# Fitting a minibinder to a phage head closure protein

This site on a phage head closure protein from Eubacteriales poses a mixed chemical problem. A strand offers backbone hydrogen bonds amid valines and charged side chains, while a short helix and an acidic loop lie nearby. A binder must cover the nonpolar patches without leaving the charges unsatisfied.

Target sequence: MDDEIILIAVKTGTDDIGNPVVVEKTERAVICKVQSVDRQEFFKAGQVGMNPKYRFDTDKVNYNGEELVKYKDKVYGIYRTYERTDSDTIELYAEEKAGVTYVEQDD

Starting binder sequence: SREKNKERVIQLAYDNFNRYRDYFKKRYGKDARAYILKDSYDYDEDDYFHNYYAYLLVRVDYEKDGEKKVKYFEIKETLSVEKNQ

Predicted complex (target, then binder):
Amino acid sequence: MDDEIILIAVKTGTDDIGNPVVVEKTERAVICKVQSVDRQEFFKAGQVGMNPKYRFDTDKVNYNGEELVKYKDKVYGIYRTYERTDSDTIELYAEEKAGVTYVEQDD
Amino acid sequence: SREKNKERVIQLAYDNFNRYRDYFKKRYGKDARAYILKDSYDYDEDDYFHNYYAYLLVRVDYEKDGEKKVKYFEIKETLSVEKNQ
């Protein structure tokens, strides 16, 4: 029922040779319900080269348009959201992406 | 500056508390009331970022089945600012 995720917002800039770099980031812990992505969503996302992993259900007031989410110490990209019309819930669809390096410091 | 970024992360935490007020009423009832009992600040750094941390200890007073109840939450915010530049 209750899980915690970290919503991550990044601000990017460019270095002296034009490469994108992360100049600031914020991390905000929010409460959610974690669900597996259903088979229809998994199939549709896979057709466009995405690798969906989780759906996070949280209150609409908790989401500020962040593009990244951390769960169990792993960072995922939020590729789709859906605001439910009959409740205050927003669904955040998270995918695994190789090469998400601008928010992490890997060895 | 470090003092300015401290102020920024603390303000982000308070903004987050204000957003949570509607959430507390939805979860704990329309008469639920939330209070910030304490704010706390911390700082560290790594090779890439200055990291600024804000924590709010929140108390939520509510009623369930005619009984007064209390729940505690921690609001956590981190602001990371690149050392380069």
């Amino acid at each position: 029922m209750d899980d915690e995720i970290i919503l991550i917002a990044v601000k990017t800039g460019t270095d002296d040779i034009g490469n994108p770099v992360v100049v600031e980031k914020t991390e905000r812990a929010v409460i959610c319900k974690v669900q597996s992505v259903d088979r229809q969503e998994f199939f549709k996302a896979g057709q466009v080269g995405m690798n969906p992993k989780y759906r996070f259900d949280t209150d609409k007031v908790n989401y500020n348009g962040e593009e990244l989410v951390k769960y169990k110490d792993k960072v995922y990209g939020i590729y789709r959201t859906y605001e439910r019309t009959d409740s205050d819930t927003i669904e955040l669809y998270a995918e695994e992406k190789a090469g998400v390096t601008y928010v992490e410091q890997d060895d | 500056s470090r003092e300015k970024n401290k102020e920024r992360v603390i303000q982000l935490a308070y903004d987050n508390f204000n957003r949570y007020r509607d959430y507390f009423k939805k979860r704990y009832g329309k008469d639920a009331r939330a209070y910030i009992l304490k704010d706390s600040y911390d700082y560290d750094e790594d090779d890439y970022f200055h990291n600024y941390y804000a924590y709010l200890l929140v108390r939520v007073d509510y009623e369930k089945d005619g009984e007064k109840k209390v729940k505690y939450f921690e609001i956590k915010e981190t602001l990371s600012v690149e050392k380069n530049q």

The 85-residue binder pairs its third strand with the target's strand and lays its first helix alongside. All structures and binding effects here are computed, not measured. Substitutions always refer to the binder, and each design is compared with the parent sequence, the best one so far.

## R8H/L12V

In the binder's first helix, R8 forms a salt bridge with the target's E24, and L12 grazes the target's T26. Predicted affinity decreases sharply, and the variant has no reliable placement. Histidine is shorter than arginine and mostly neutral, so it probably cannot maintain the bridge, though the smaller valine may also contribute.

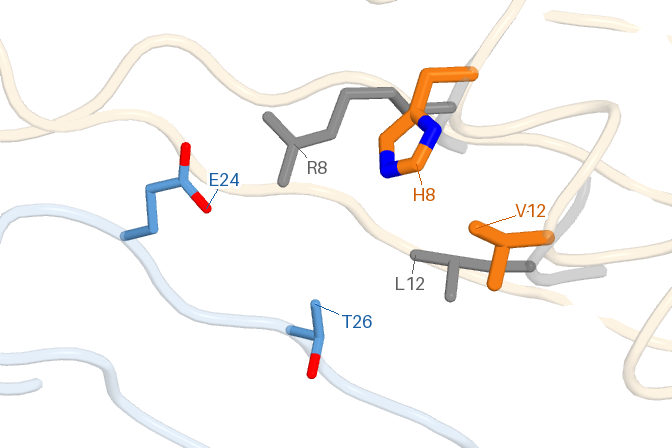
R8H/L12V laid onto the parent's pose near target E24 and T26, with old side chains gray, new ones orange and target residues blue. The close-ups each come from a single predicted structure, whose polar contacts are dashed; the discussion ignores those that don't recur across predictions.

## Y20I/Y48N

Helix residue Y20 rests against the target's N62, and loop residue Y48 against its Q105. The pair brings a large increase in predicted affinity and becomes the parent sequence.

The binder shifts. I20 and Y23 now meet the target's V61, while R19 reaches the backbone of V61 and the side chain of N64. N48 has no lasting partner, and the binder's N16 and K26 give up contacts. A compact aliphatic residue may let the helix settle around the valine, but the two substitutions cannot be separated.

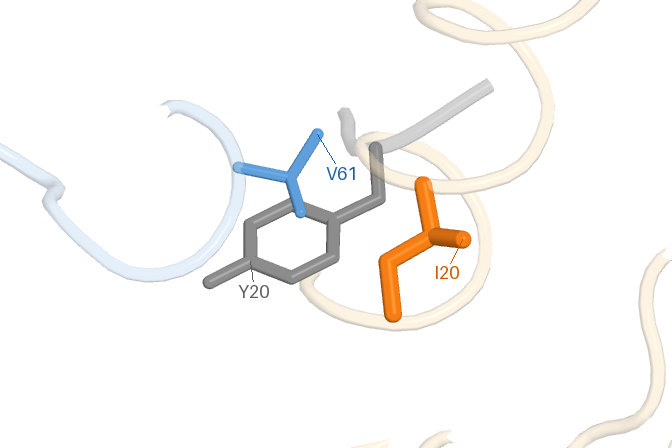
Y20I beside target V61, with the old binder laid onto the new pose.

## D31K/K68P

Neither D31, in a loop, nor K68, in the third strand, touches the target consistently. Predicted affinity increases, and both substitutions are carried forward. The new residues also stay clear of the target, so contacts do not explain the gain.

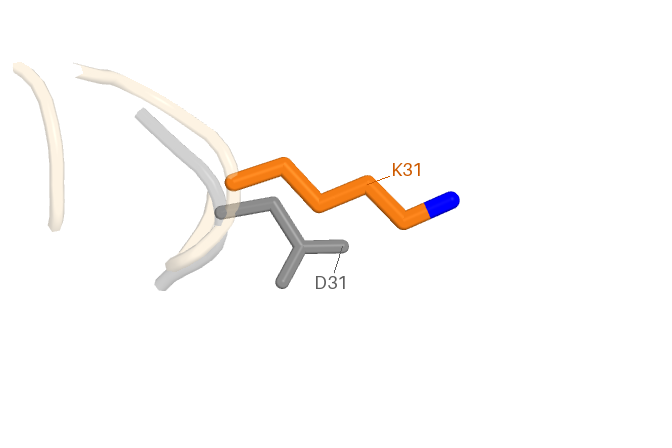
D31K, with no target residue close enough to be drawn.

## F49Y/K71Y

F49, in the binder's second strand, lies against the target's V22 and K25. In the parent's pose, third-strand K71 forms a salt bridge with the target's D59. This design shows a steep decrease in predicted affinity.

Y49 trades its packing for a hydrogen bond to the V22 backbone, and Y71 finds no steady partner. The binder's R27 also leaves the target's D86. One new hydrogen bond probably repays neither the nonpolar contact nor the ion pair.

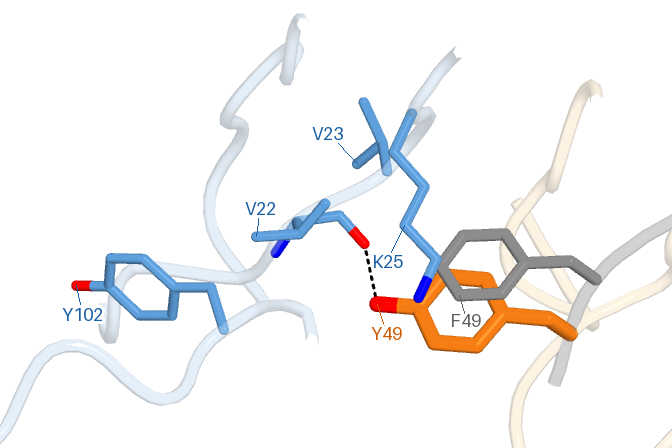
F49Y with target V22, V23, K25 and Y102.

## Y23R/E82A

Helix residue Y23 touches the target's V61 and D88 and hydrogen-bonds to the latter. Third-strand E82 lies against the target's V23 and pairs with its backbone. Predicted affinity decreases greatly.

A82 keeps both interactions. R23 makes a salt bridge with D88 but brings its positive charge close to the target's K60, and the binder's Y28 loses its packing against D88. Arginine may be a poor substitute for a neutral ring between opposite charges.

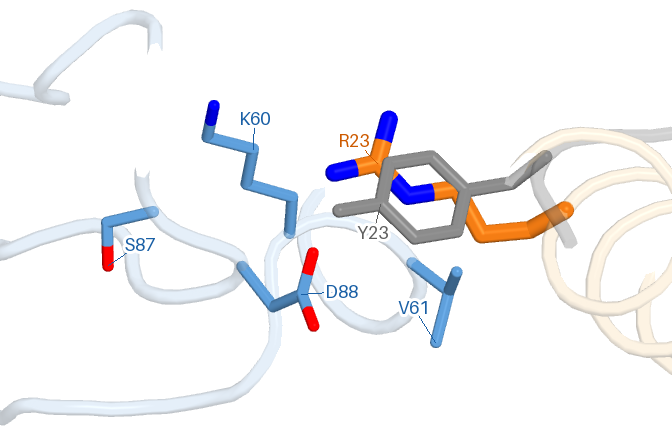
Y23R among target K60, V61, S87 and D88.

## I20L/K76Q

I20 sits against the target's V61. K76, in the third strand, bridges to the target's E4 and meets A29 through both packing and a backbone hydrogen bond. A large decrease in predicted affinity follows.

L20 only brushes V61, suggesting that side-chain shape matters even between isomers. Q76 retains the A29 contacts but has no charge to offer E4. Either loss could account for the result.

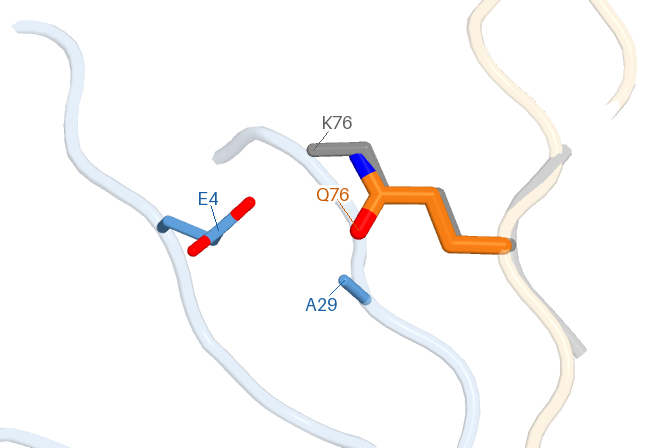
K76Q beside target E4 and A29.

## R27N/E82F

R27, on the helix, engages the target's acidic loop, with a salt bridge to D88 and packing and a backbone hydrogen bond at D86. E82 lies along the target's V23. Predicted affinity is essentially unchanged, and the parent sequence stays.

N27 loses hold of the loop, while F82 preserves the V23 contacts. The arginine may contribute less than its contacts suggest, or phenylalanine beside a valine may offset its loss.

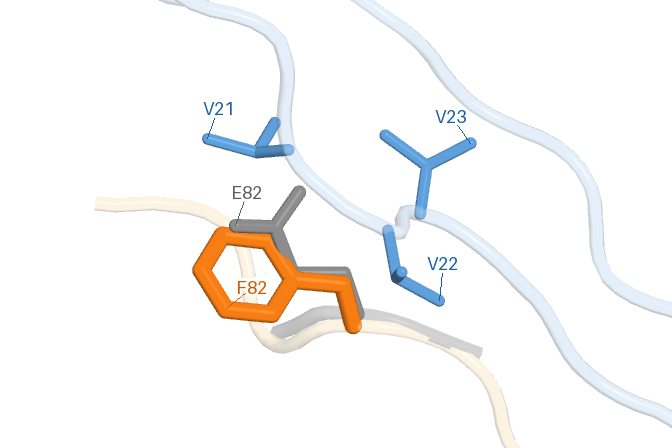
E82F alongside target V21, V22 and V23.

## Y23N/E82D

The outgoing Y23 spans the target's V61 and D88, and E82 pairs with its V23. Here predicted affinity decreases markedly.

D82 maintains the strand contacts. N23 still touches V61 but no longer D88, and the binder's R27 moves from D86 toward the target's D59. Asparagine is probably too short to do the tyrosine's job, although aspartate's low preference for strands could add to the cost.

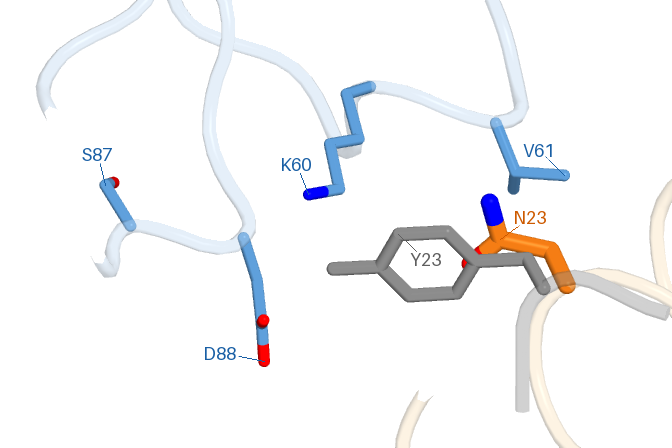
Y23N with target K60, V61, S87 and D88.

## L12E/F73I

L12 makes only glancing contact with the target's T26, whereas third-strand F73 leans against the target's D59 and V61. Predicted affinity decreases.

E12 remains marginal to T26, and I73 merely skims V61 and N62. The phenyl ring likely covers a surface that isoleucine cannot reach. Adding a glutamate near an acidic target strand may be unfavorable too.

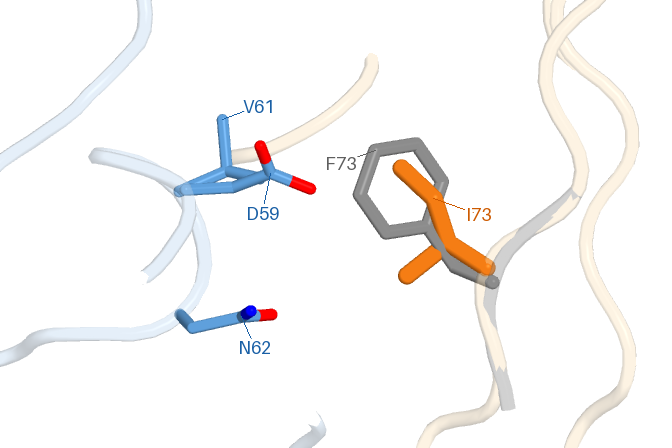
F73I near target D59, V61 and N62.

## F49W/E77Q

F49 covers the target's V22 and K25, while third-strand E77 lies along the target's R28 and forms a salt bridge with it. The decrease in predicted affinity is large.

W49 contacts V22 and V23, leaving K25. Q77 abandons R28 for a hydrogen bond to the target's E27 backbone. Losing the countercharge to R28 is a plausible cause, as is the bulkier ring's altered fit.

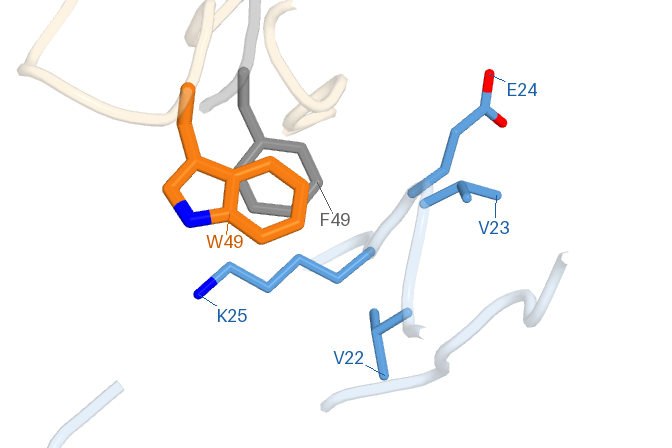
F49W against target V22, V23, E24 and K25.

## R27N/S80I

R27 holds the target's D86 and D88. S80, in the paired strand, touches the target's K25 and hydrogen-bonds to its backbone. Predicted affinity decreases relative to the parent sequence.

N27 again has no stable contact. I80 keeps the K25 interactions and adds the target's E27, but the binder's F49 loses V22. Since R27N/E82F was neutral, isoleucine may be disturbing its neighbor, or the arginine's loss may now go uncompensated.

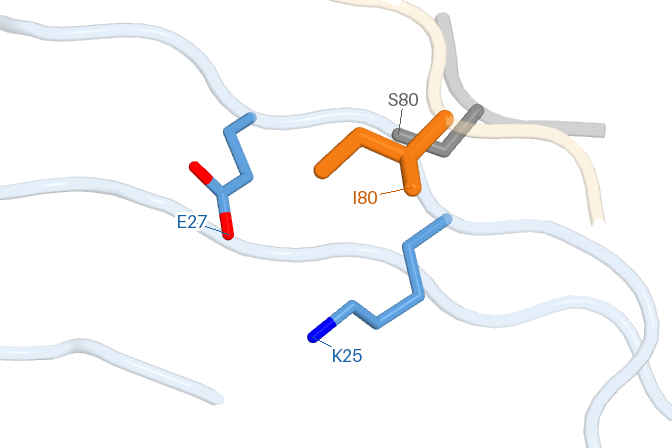
S80I beside target K25 and E27.

## Y23R/K71H

Y23 contacts the target's V61 and D88, and K71 supplies the countercharge to its D59. With both replaced, predicted affinity decreases substantially.

This time R23 turns toward D59, forming a salt bridge there while still touching V61, and H71 disengages. Repulsion from K60 therefore cannot be the whole explanation for the arginine designs. What they share is the loss of the tyrosine ring and its hydroxyl.

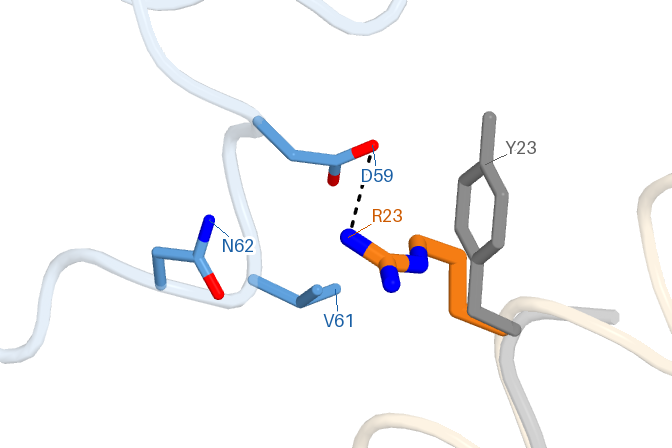
Y23R near target D59, V61 and N62, with the old binder laid onto the new pose.

## Y23F/K76Y

Y23 donates a hydrogen bond to the target's D88, and K76 forms an ion pair with the target's E4 while lying along A29. The result is a decrease in predicted affinity.

F23 lies against K60, V61 and D88 but cannot make the hydrogen bond. Y76 keeps A29 and loses E4. The drop is milder than in the preceding designs that alter position 23, which suggests that the ring itself is useful, though the accompanying substitutions differ.

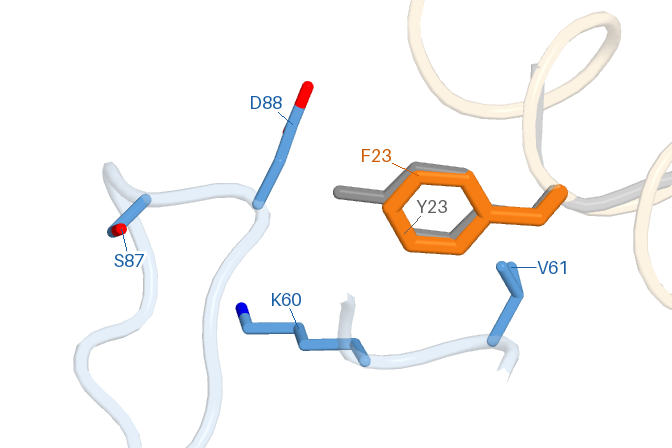
Y23F among target K60, V61, S87 and D88.

## R19V/L79Q

Helix residue R19 rests on the target's N64, close to the like-charged target R28. Third-strand L79 has only faint contact with the target from E24 to T26. Predicted affinity decreases drastically, and no dependable pose emerges.

Valine would remove the repulsion, but it lacks arginine's reach and suits helices less well. Glutamine could also weaken the binder's own hydrophobic packing. Both explanations remain tentative without a trustworthy structure.

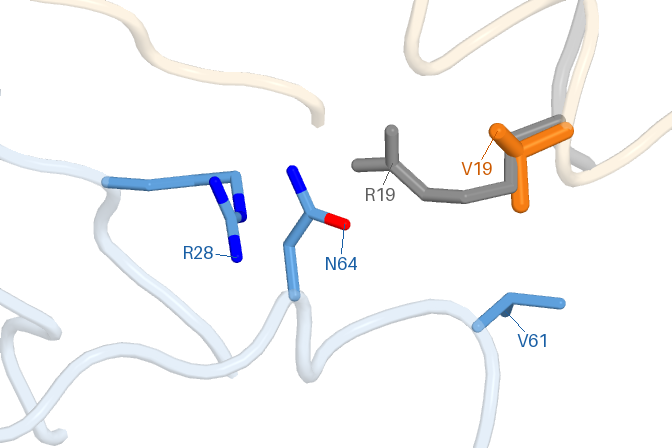
R19V laid onto the parent's pose near target R28, V61 and N64.

## N16L/E82L

N16, on the helix, sits just at the edge of the target's R28 and V61. E82 contacts the target's V23 through side chain and backbone. Predicted affinity increases, making this design the parent sequence.

L16 lies against R28, and the binder's L12 closes onto T26. L82 keeps the backbone pairing and covers the target's V21 as well as V23. Leucine plausibly suits both the valines and the hydrocarbon stem of arginine, though neither substitution is tested alone.

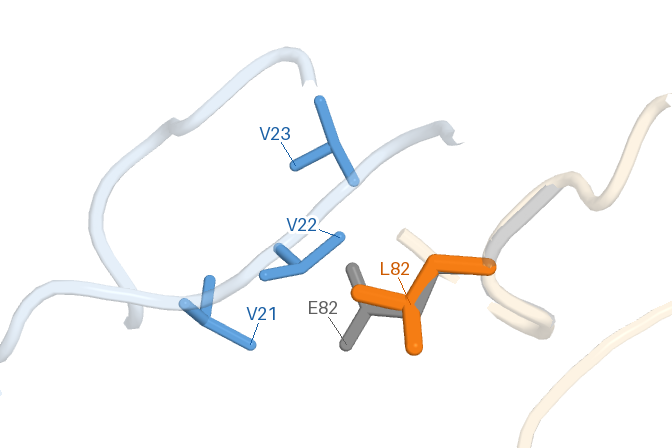
E82L alongside target V21, V22 and V23.

## E77D/S80N

E77 forms a salt bridge with the target's R28, and S80 pairs with the backbone of its K25. Despite the chemical similarity of the replacements, predicted affinity decreases sharply and the binder's position becomes uncertain.

Aspartate keeps the charge but may fall short of R28. Both new residues are also poor strand formers, so together they could destabilize the edge that pairs with the target.

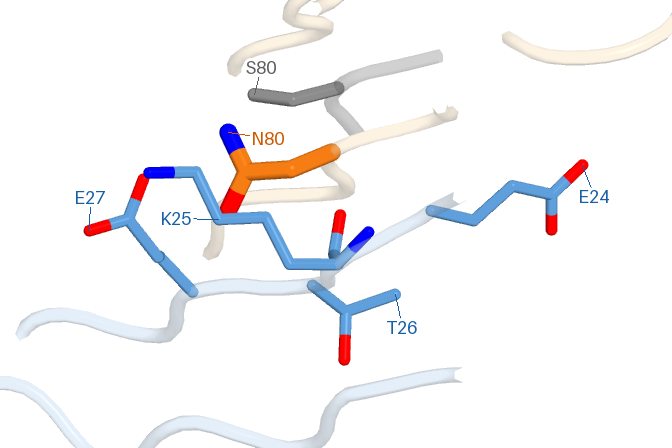
S80N laid onto the parent's pose near target E24, K25, T26 and E27.

## R19D/Y23L

In the parent sequence, R19 hydrogen-bonds to the target's V61 backbone and touches N64, with R28 close by. Y23 meets the target's K60, V61 and D88. Predicted affinity shows a large decrease.

D19 hardly reaches V61, L23 retains only V61, and the binder's I20 and L12 lose their packing. The helix appears to loosen as a whole. Any benefit from reversing the charge near R28 is apparently outweighed.

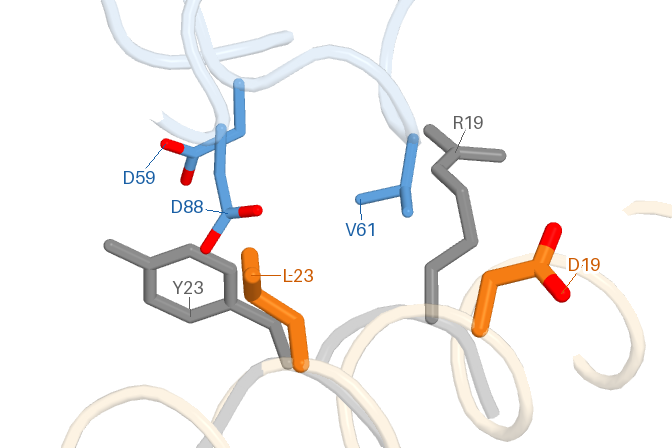
R19D/Y23L near target D59, V61 and D88, with the old binder laid onto the new pose.

## The resulting binder

The best design combines Y20I/Y48N, D31K/K68P and N16L/E82L. Its predicted affinity is far above that of the starting binder, and its interface is modelled with confidence.

Final binder sequence: SREKNKERVIQLAYDLFNRIRDYFKKRYGKKARAYILKDSYDYDEDDNFHNYYAYLLVRVDYEKDGEPKVKYFEIKETLSVLKNQ

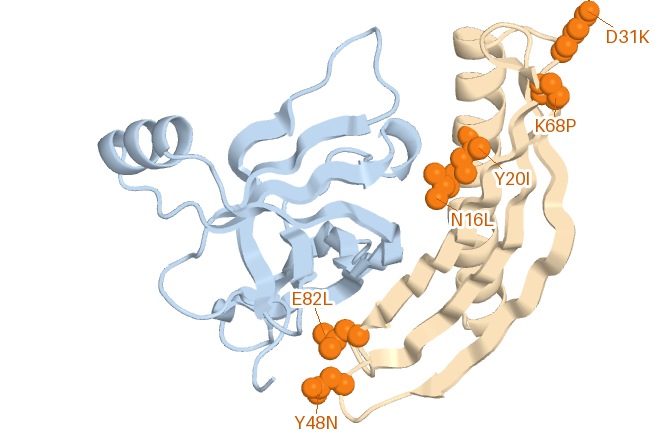
The whole final complex, with the target pale blue, the binder pale orange and side chains that differ from the start shown as orange spheres.

## What this target wants from a binder

The predictions favor a strand pairing flanked by a closely fitted helix. Because the substitutions come in pairs, preferences at single positions are inferences.

Along the strand, binder positions 76, 78, 80 and 82 pair with the backbone of the target's A29, E27, K25 and V23. Leucine at 82 suits the target's valines, and F49 covers V22 and K25 from the second strand. The favored designs also retain salt bridges from binder R8, K71, K76 and E77 to target E24, D59, E4 and R28, respectively.

Around the target's V61, the predictions favor isoleucine at binder position 20, phenylalanine at 73 and tyrosine at 23, whose hydroxyl reaches the target's D88. Leucine at 16 fits against the target's R28, and the long R19 appears worth keeping despite that nearby positive charge. The binder's R27 seems more negotiable.

The changes to avoid, on these predictions, are neutralizing those salt bridges, replacing the tyrosine at 23, enlarging the ring at 49, and putting aspartate or asparagine into the paired strand.